# Substitutions in a minibinder against an Rrf2 family regulator

The target is an Rrf2 family transcriptional regulator from Bacteroidota.

Target sequence: MISKACKYGIRAAVFVASQADKNQKLNVKEIAREVDAPEAFTAKILQVLNKHRIITSLKGPYGGFYIEDFQLEQPVINIVNAIDGMAVFHECGLGLKRCAELHPCPMHDKFKAARETLRQVFQETTIRQLASALQEGTSFINNLS

Starting binder: GVMERIRKLKNAKTGKEHEAVSMLSIVAASETKDPDDKAMFVIIFLLAMFKEIEKDDDEAQNQ

Predicted starting complex, target first:
Amino acid sequence: MISKACKYGIRAAVFVASQADKNQKLNVKEIAREVDAPEAFTAKILQVLNKHRIITSLKGPYGGFYIEDFQLEQPVINIVNAIDGMAVFHECGLGLKRCAELHPCPMHDKFKAARETLRQVFQETTIRQLASALQEGTSFINNLS
Amino acid sequence: GVMERIRKLKNAKTGKEHEAVSMLSIVAASETKDPDDKAMFVIIFLLAMFKEIEKDDDEAQNQ
Repeated sequence: MISKACKYGIRAAVFVASQADKNQKLNVKEIAREVDAPEAFTAKILQVLNKHRIITSLKGPYGGFYIEDFQLEQPVINIVNAIDGMAVFHECGLGLKRCAELHPCPMHDKFKAARETLRQVFQETTIRQLASALQEGTSFINNLS
Repeated sequence: GVMERIRKLKNAKTGKEHEAVSMLSIVAASETKDPDDKAMFVIIFLLAMFKEIEKDDDEAQNQ
């Protein structure tokens, strides 16, 4: 399962990406408010994302966090890899030591297929595409009765 | 279908309910071949995942 830290990392990256068209740099307080997390926790997530070049930080009075065009084009899976690593896509959903020896628990095949679908989507979707799709999907869902 | 998942997303009130919507939506995405439906199931998965980390049981009530 994707960790809580990774879920916040995806949300933070998408928020920063949504502000890219405004050419705006964001401070930790602004990002923490958007993702509804403590500032110290948010700062740690942003440091990991910056270390892996998923987002960029600039020091100084005109600084903050932002995302460059080349970073917008990287696959979403890079966020998961930076925070959790890739094992989440290959582990048994039950965390069993010898998953390959299990014949199916009732949900084994469904969890395997779901994890592979998630891996493919995150590999094939850029941060730009995800931010756009979430914005459009949110608008579509909110306009349905 | 997609509309059922959207309704469940809108009606979910607790972190556990959002987690369930998230898990069922990514399973649905893996089982559908229609790319438009698959894309929508993935969107519902992500929106539910974000709501899961925002909410606790106390804050699920909107109405």

All structures and changes in binding described here are computed, not measured.

1. Engagement of the target by the Ile53→Asp mutant is predicted to wane. Ile53, on binder helix 3, lies against target Lys7 and Tyr8, with a backbone hydrogen bond to Tyr8. The mutant cannot be placed reliably, but a short carboxylate is probably a poor replacement for that nonpolar surface. The starting sequence remains the working design.

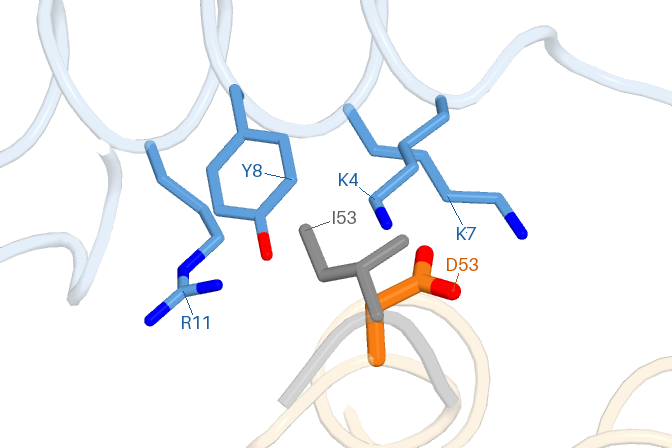
Ile53→Asp beside target Lys4, Lys7, Tyr8 and Arg11, with the old side chain gray, the new one orange and target residues blue. Each close-up shows one of several predicted models, with close polar atoms joined by dashes; a bond that most other predictions lack is treated as absent in the text.

2. Ile43→Ala with Phe50→Tyr leaves predicted affinity about where it was. On helix 3, Ala43 gives up the contact with target Ala133, while Tyr50 still meets target Arg11 and Leu134, though not Ile10. Helix 1 loses some contacts as binder Ile26 and Phe45 gain others, perhaps balancing out. Neither substitution is kept.

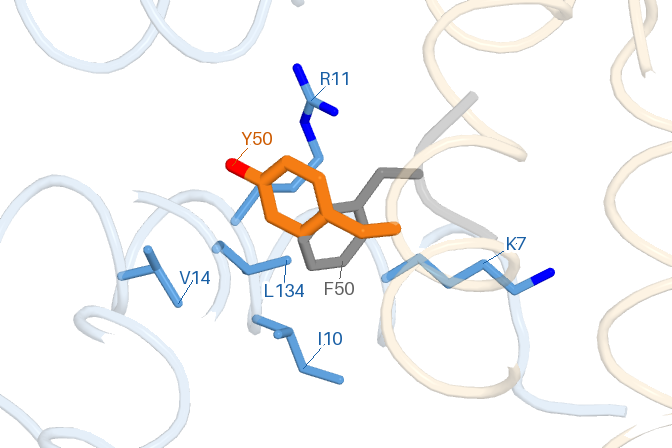
Phe50→Tyr among target Ile10, Arg11, Val14 and Leu134.

3. Lys10→Leu and Val27→Ile on the binder send modelled binding sharply down, and both are dropped. Lys10, on helix 1, had hydrogen-bonded to the backbone of target Ile141 and Leu144, and Val27, on helix 2, had rested on target Lys110. A leucine side chain cannot make those bonds, but with paired substitutions and no trustworthy pose, the cause stays open.

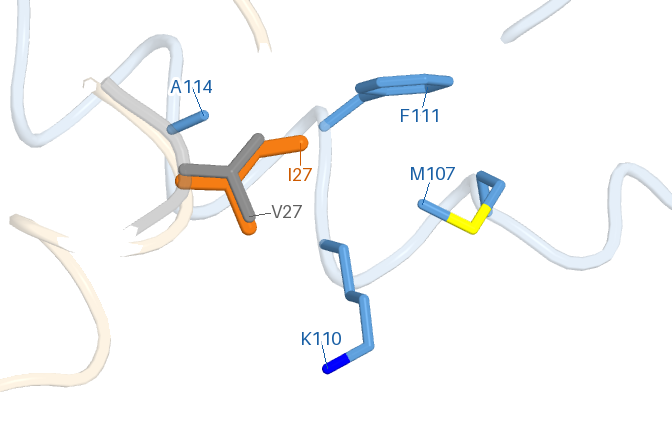
Val27→Ile near target Met107, Lys110, Phe111 and Ala114.

4. With Asp57→Tyr, the binder's predicted hold on the target tightens. Asp57, on helix 3, had no stable partner, whereas tyrosine lies against the target loop of Asp36, Ala37 and Pro38. The ring probably helps by covering new surface while removing a negative charge near Asp36. Binder Asp56 also gains a salt bridge to target Lys4. This mutant becomes the working design.

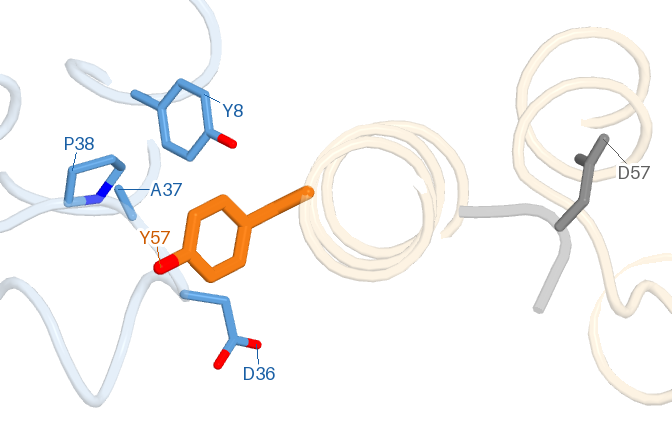
Asp57→Tyr by target Tyr8, Asp36, Ala37 and Pro38, with the old binder superposed on the new pose.

5. Engagement by the Phe50→Met, Asp56→Gln mutant is expected to fall steeply. Met50 still touches target Ile10 and Arg11, but loses Leu134 and a backbone hydrogen bond to Arg11. Gln56 reduces the salt bridge with target Lys4 to a neutral hydrogen bond. Losing either the ring or the charge could be responsible, and the working design keeps both.

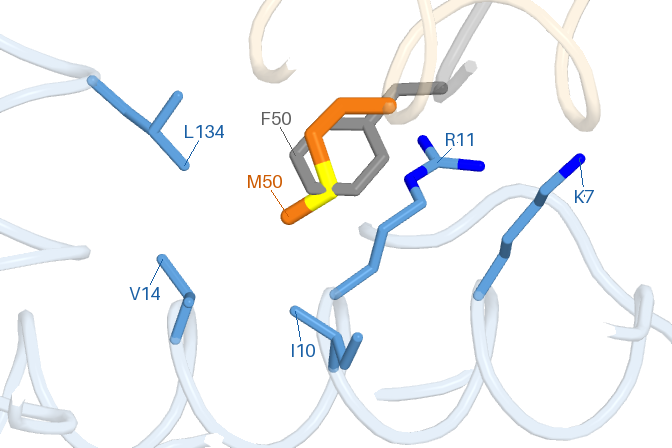
Phe50→Met among target Ile10, Arg11, Val14 and Leu134.

6. Lys10→Leu with Ile43→Gln greatly diminishes computed affinity. Leu10 loses the hydrogen bonds to the target backbone, and polar Gln43 leaves the patch that isoleucine covered on target Ala133, Leu134 and Gly137. The binder shifts, and its Met3 and Ile6 come away from the target, suggesting that helix 1 has lost its mooring. The pair is discarded.

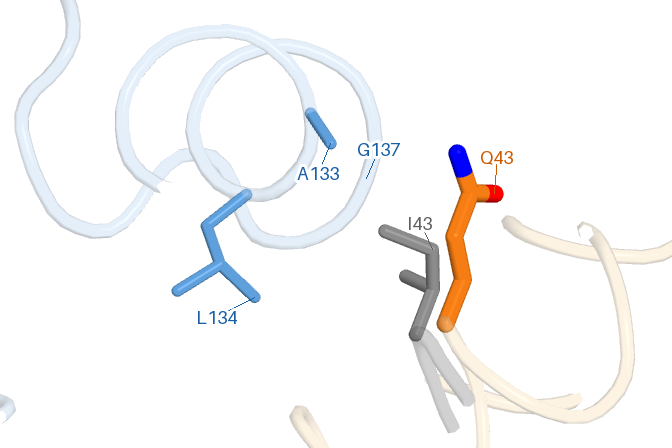
Ile43→Gln opposite target Ala133, Leu134 and Gly137.

7. Leu46→Phe and Asp56→Glu on the binder bring predicted binding up. Phe46, midway along helix 3, retains leucine's contacts with target Phe122, Leu130 and Leu134 and adds Val121, while Glu56 preserves the salt bridge to target Lys4. Better filling of a hydrophobic hollow is a plausible reason, although the longer acid may contribute too. Both are carried forward.

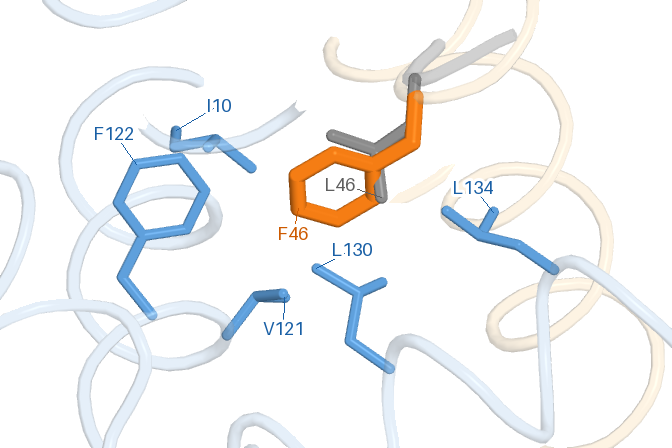
Leu46→Phe among target Ile10, Val121, Phe122, Leu130 and Leu134.

8. With Ala29→Ser and Lys38→Thr, the modelled hold loosens greatly. Ala29 on helix 2 and Lys38 on helix 3 had only grazed target Thr117, and the mutant has no dependable pose, so the contacts do not explain the loss. The working design stays as it is.

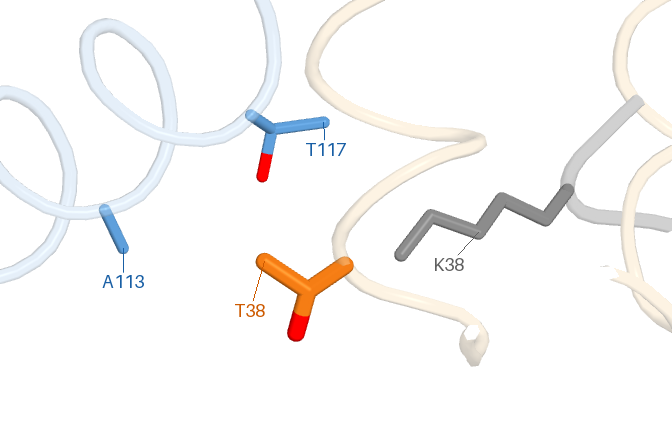
Lys38→Thr near target Ala113 and Thr117, with the mutant superposed on the earlier pose.

9. Predicted engagement by the Ser30→Val, Leu47→Ala mutant weakens. On helix 2, Val30 keeps target Thr117 but loses Ala113, and neighbouring binder Glu31 loses its salt bridge to target Lys110. On helix 3, Ala47 scarcely reaches target Leu134, against which leucine had packed. Either disturbance could matter, and neither substitution is retained.

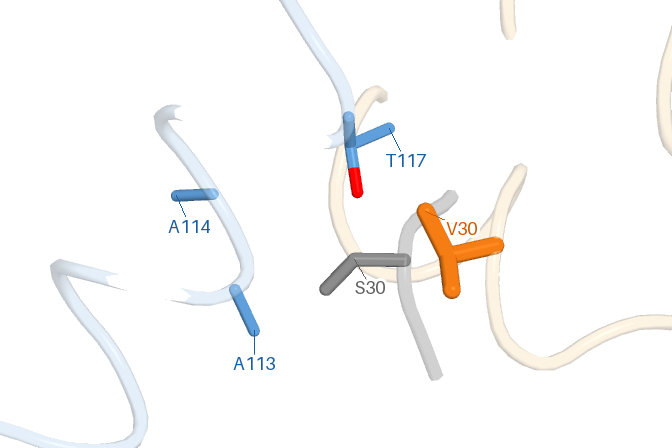
Ser30→Val beside target Ala113, Ala114 and Thr117.

10. Lys10→Leu alone puts predicted affinity far below that of the working design. Lysine had packed against target Ile141 and hydrogen-bonded to its backbone; leucine merely brushes it, and binder Ile6 loses target Ile141 and Leu144. The amino group seems to pin helix 1 in place, which could also account for the earlier mutants carrying Leu10. Lysine stays.

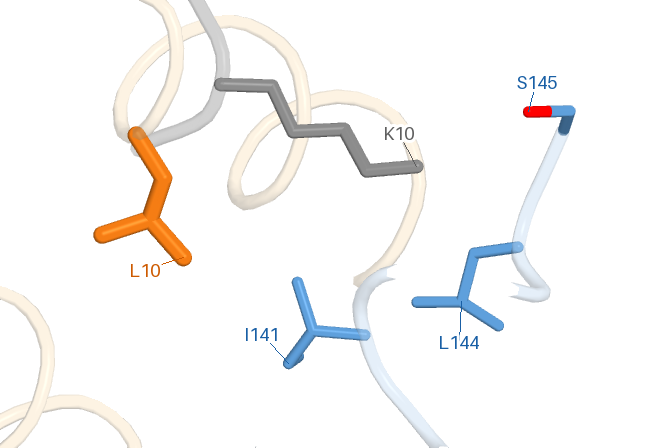
Lys10→Leu beside target Ile141, Leu144 and Ser145.

11. Ile26→Val and Met49→Trp on the binder take computed binding a long way down. Val26, on helix 2, keeps target Leu118 and adds Ala114, while Trp49, on helix 3, extends beyond target Lys7 and Ile10 to Ile2 and Phe122. However, binder Glu56 and Tyr57 lose target Lys4 and Asp36, respectively. The bulky indole may gain local contacts at the expense of those farther along the helix, though its effect is not isolated. Both are set aside.

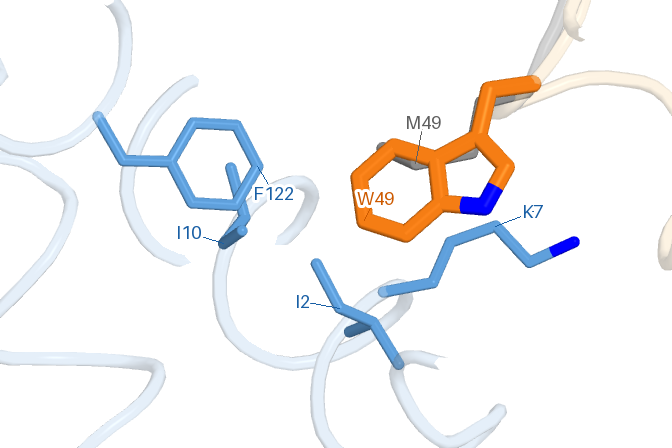
Met49→Trp among target Ile2, Lys7, Ile10 and Phe122.

12. With Phe45→Tyr and Asp58→Gln, both on helix 3, the hold is predicted to tighten. Tyr45 sits against target Leu118 and Phe122, as phenylalanine did. Asp58 had put a negative charge close to target Asp36, and Gln58 hydrogen-bonds to that residue instead. Relief of repulsion is an attractive explanation, but the tyrosine may share the credit. Both enter the working design.

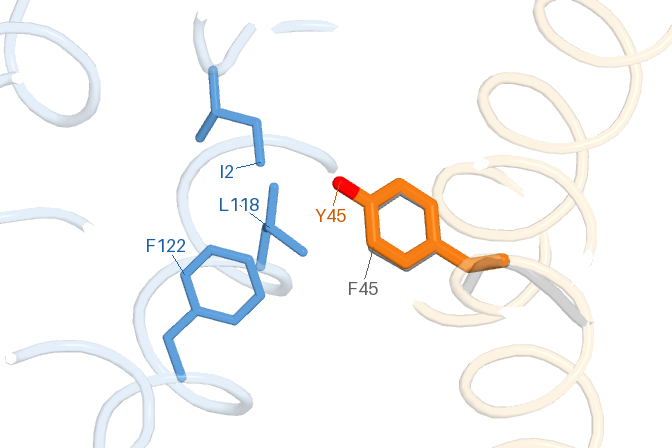
Phe45→Tyr beside target Ile2, Leu118 and Phe122.

13. Modelled engagement by the Ile53→Tyr mutant drops sharply. Tyrosine touches target Lys4 and Tyr8, but gives up isoleucine's contact with Lys7 and the backbone hydrogen bond to Tyr8. Since aspartate also fares poorly here, the site appears to prefer a medium-sized aliphatic side chain. Ile53 is retained.

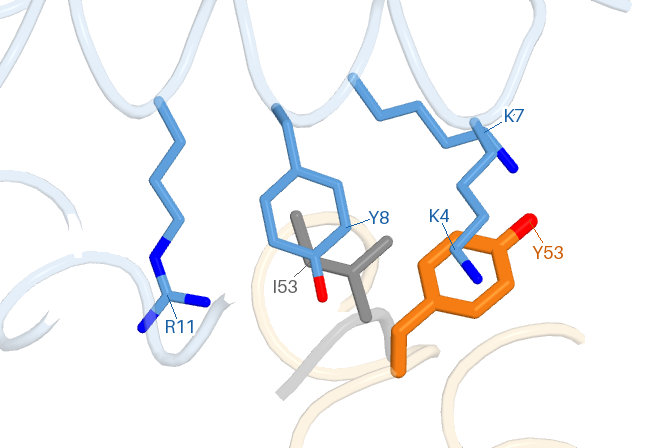
Ile53→Tyr beside target Lys4, Lys7, Tyr8 and Arg11.

14. Val42→Ile roughly retains the working design's predicted affinity. Either side chain rests on target Val121 from helix 3, and the extra carbon finds no new partner, which probably explains the indifference. Valine is kept.

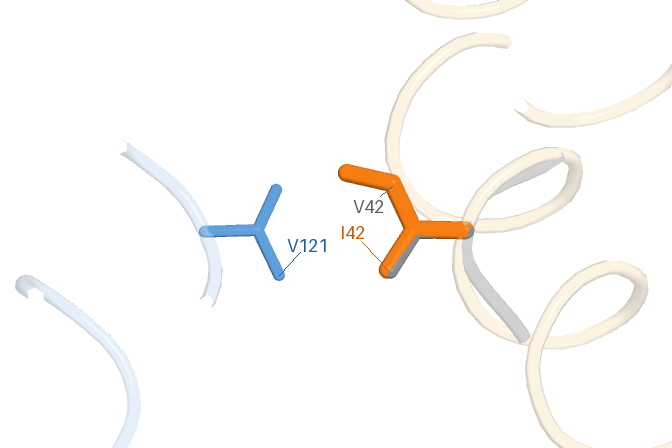
Val42→Ile next to target Val121.

15. Lys10→Gln and Ala29→Asp on the binder drive expected binding steeply down, and neither is adopted. No reliable pose emerges. Glutamine may fail to reproduce lysine's bond to the backbone of target Ile141, and aspartate puts a charge where alanine skimmed target Thr117, but both ideas are conjecture.

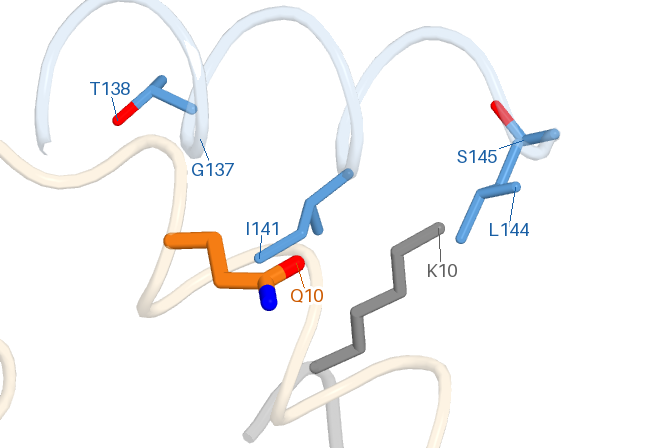
Lys10→Gln near target Ile141, Leu144 and Ser145, with the mutant superposed on the earlier pose.

16. With Met3→Phe and Tyr45→Ile, the computed hold becomes much looser. Phe3, on helix 1, meets target Leu144 as methionine did. Ile45, however, no longer reaches target Leu118 and Phe122, and binder Met49 and Phe50 lose target Ile10 and Val14, respectively. The missing ring is the likelier cause, although Phe3 cannot be excluded. The working design is unchanged.

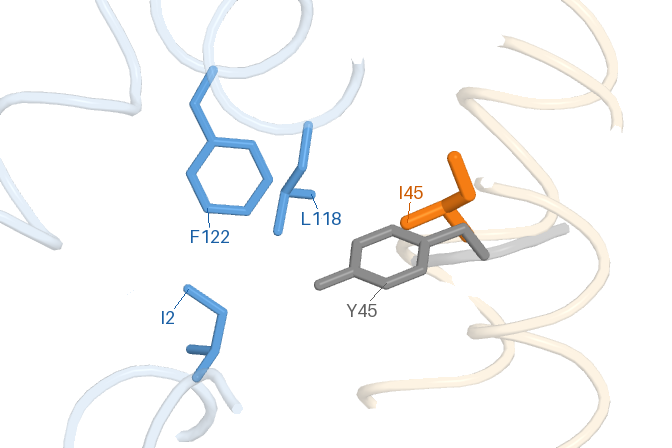
Tyr45→Ile near target Ile2, Leu118 and Phe122.

The best design of the series is mutant 12, which carries Phe45→Tyr, Leu46→Phe, Asp56→Glu, Asp57→Tyr and Asp58→Gln. It is predicted to bind far better than the start, and its interface is modelled with confidence.

Final binder: GVMERIRKLKNAKTGKEHEAVSMLSIVAASETKDPDDKAMFVIIYFLAMFKEIEKEYQEAQNQ

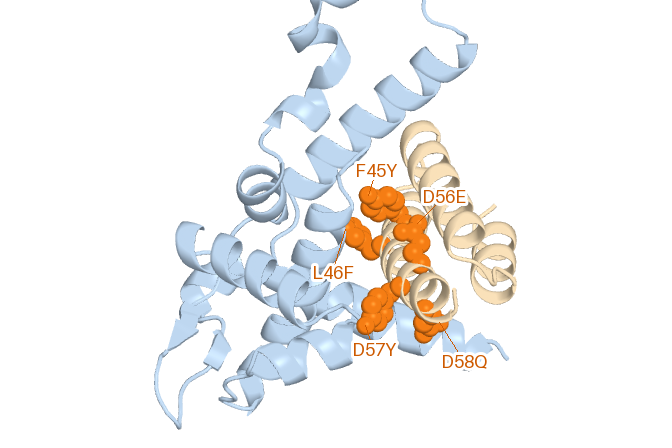
The whole final complex, with the target pale blue, the binder pale orange and side chains that differ from the start as orange spheres.

The predictions favor a binder whose helix 3 presents a broad hydrophobic face. Aromatic rings suit position 45, against target Leu118 and Phe122; position 46, among target Val121, Phe122, Leu130 and Leu134; and position 50, across target Ile10, Arg11 and Leu134. Beside them, medium-sized nonpolar residues appear to suit positions 47, 49 and especially 53, whereas position 42 accepts valine or isoleucine.

Around that face, they favor Lys10 bonding to the backbone of target Ile141, and Tyr57 covering the target loop from Asp36 to Pro38. The best design also sets acids at 31, 52 and 56 opposite target Lys110, Lys7 and Lys4, and a neutral amide at 58 beside target Asp36.

The clearest things to avoid are leucine at binder position 10 and aspartate or tyrosine at 53. On the weaker evidence of paired substitutions, the predictions also discourage removing the rings at 45 or 50, neutralizing 56, shortening Leu47, putting tryptophan at 49 or making Ala29 polar.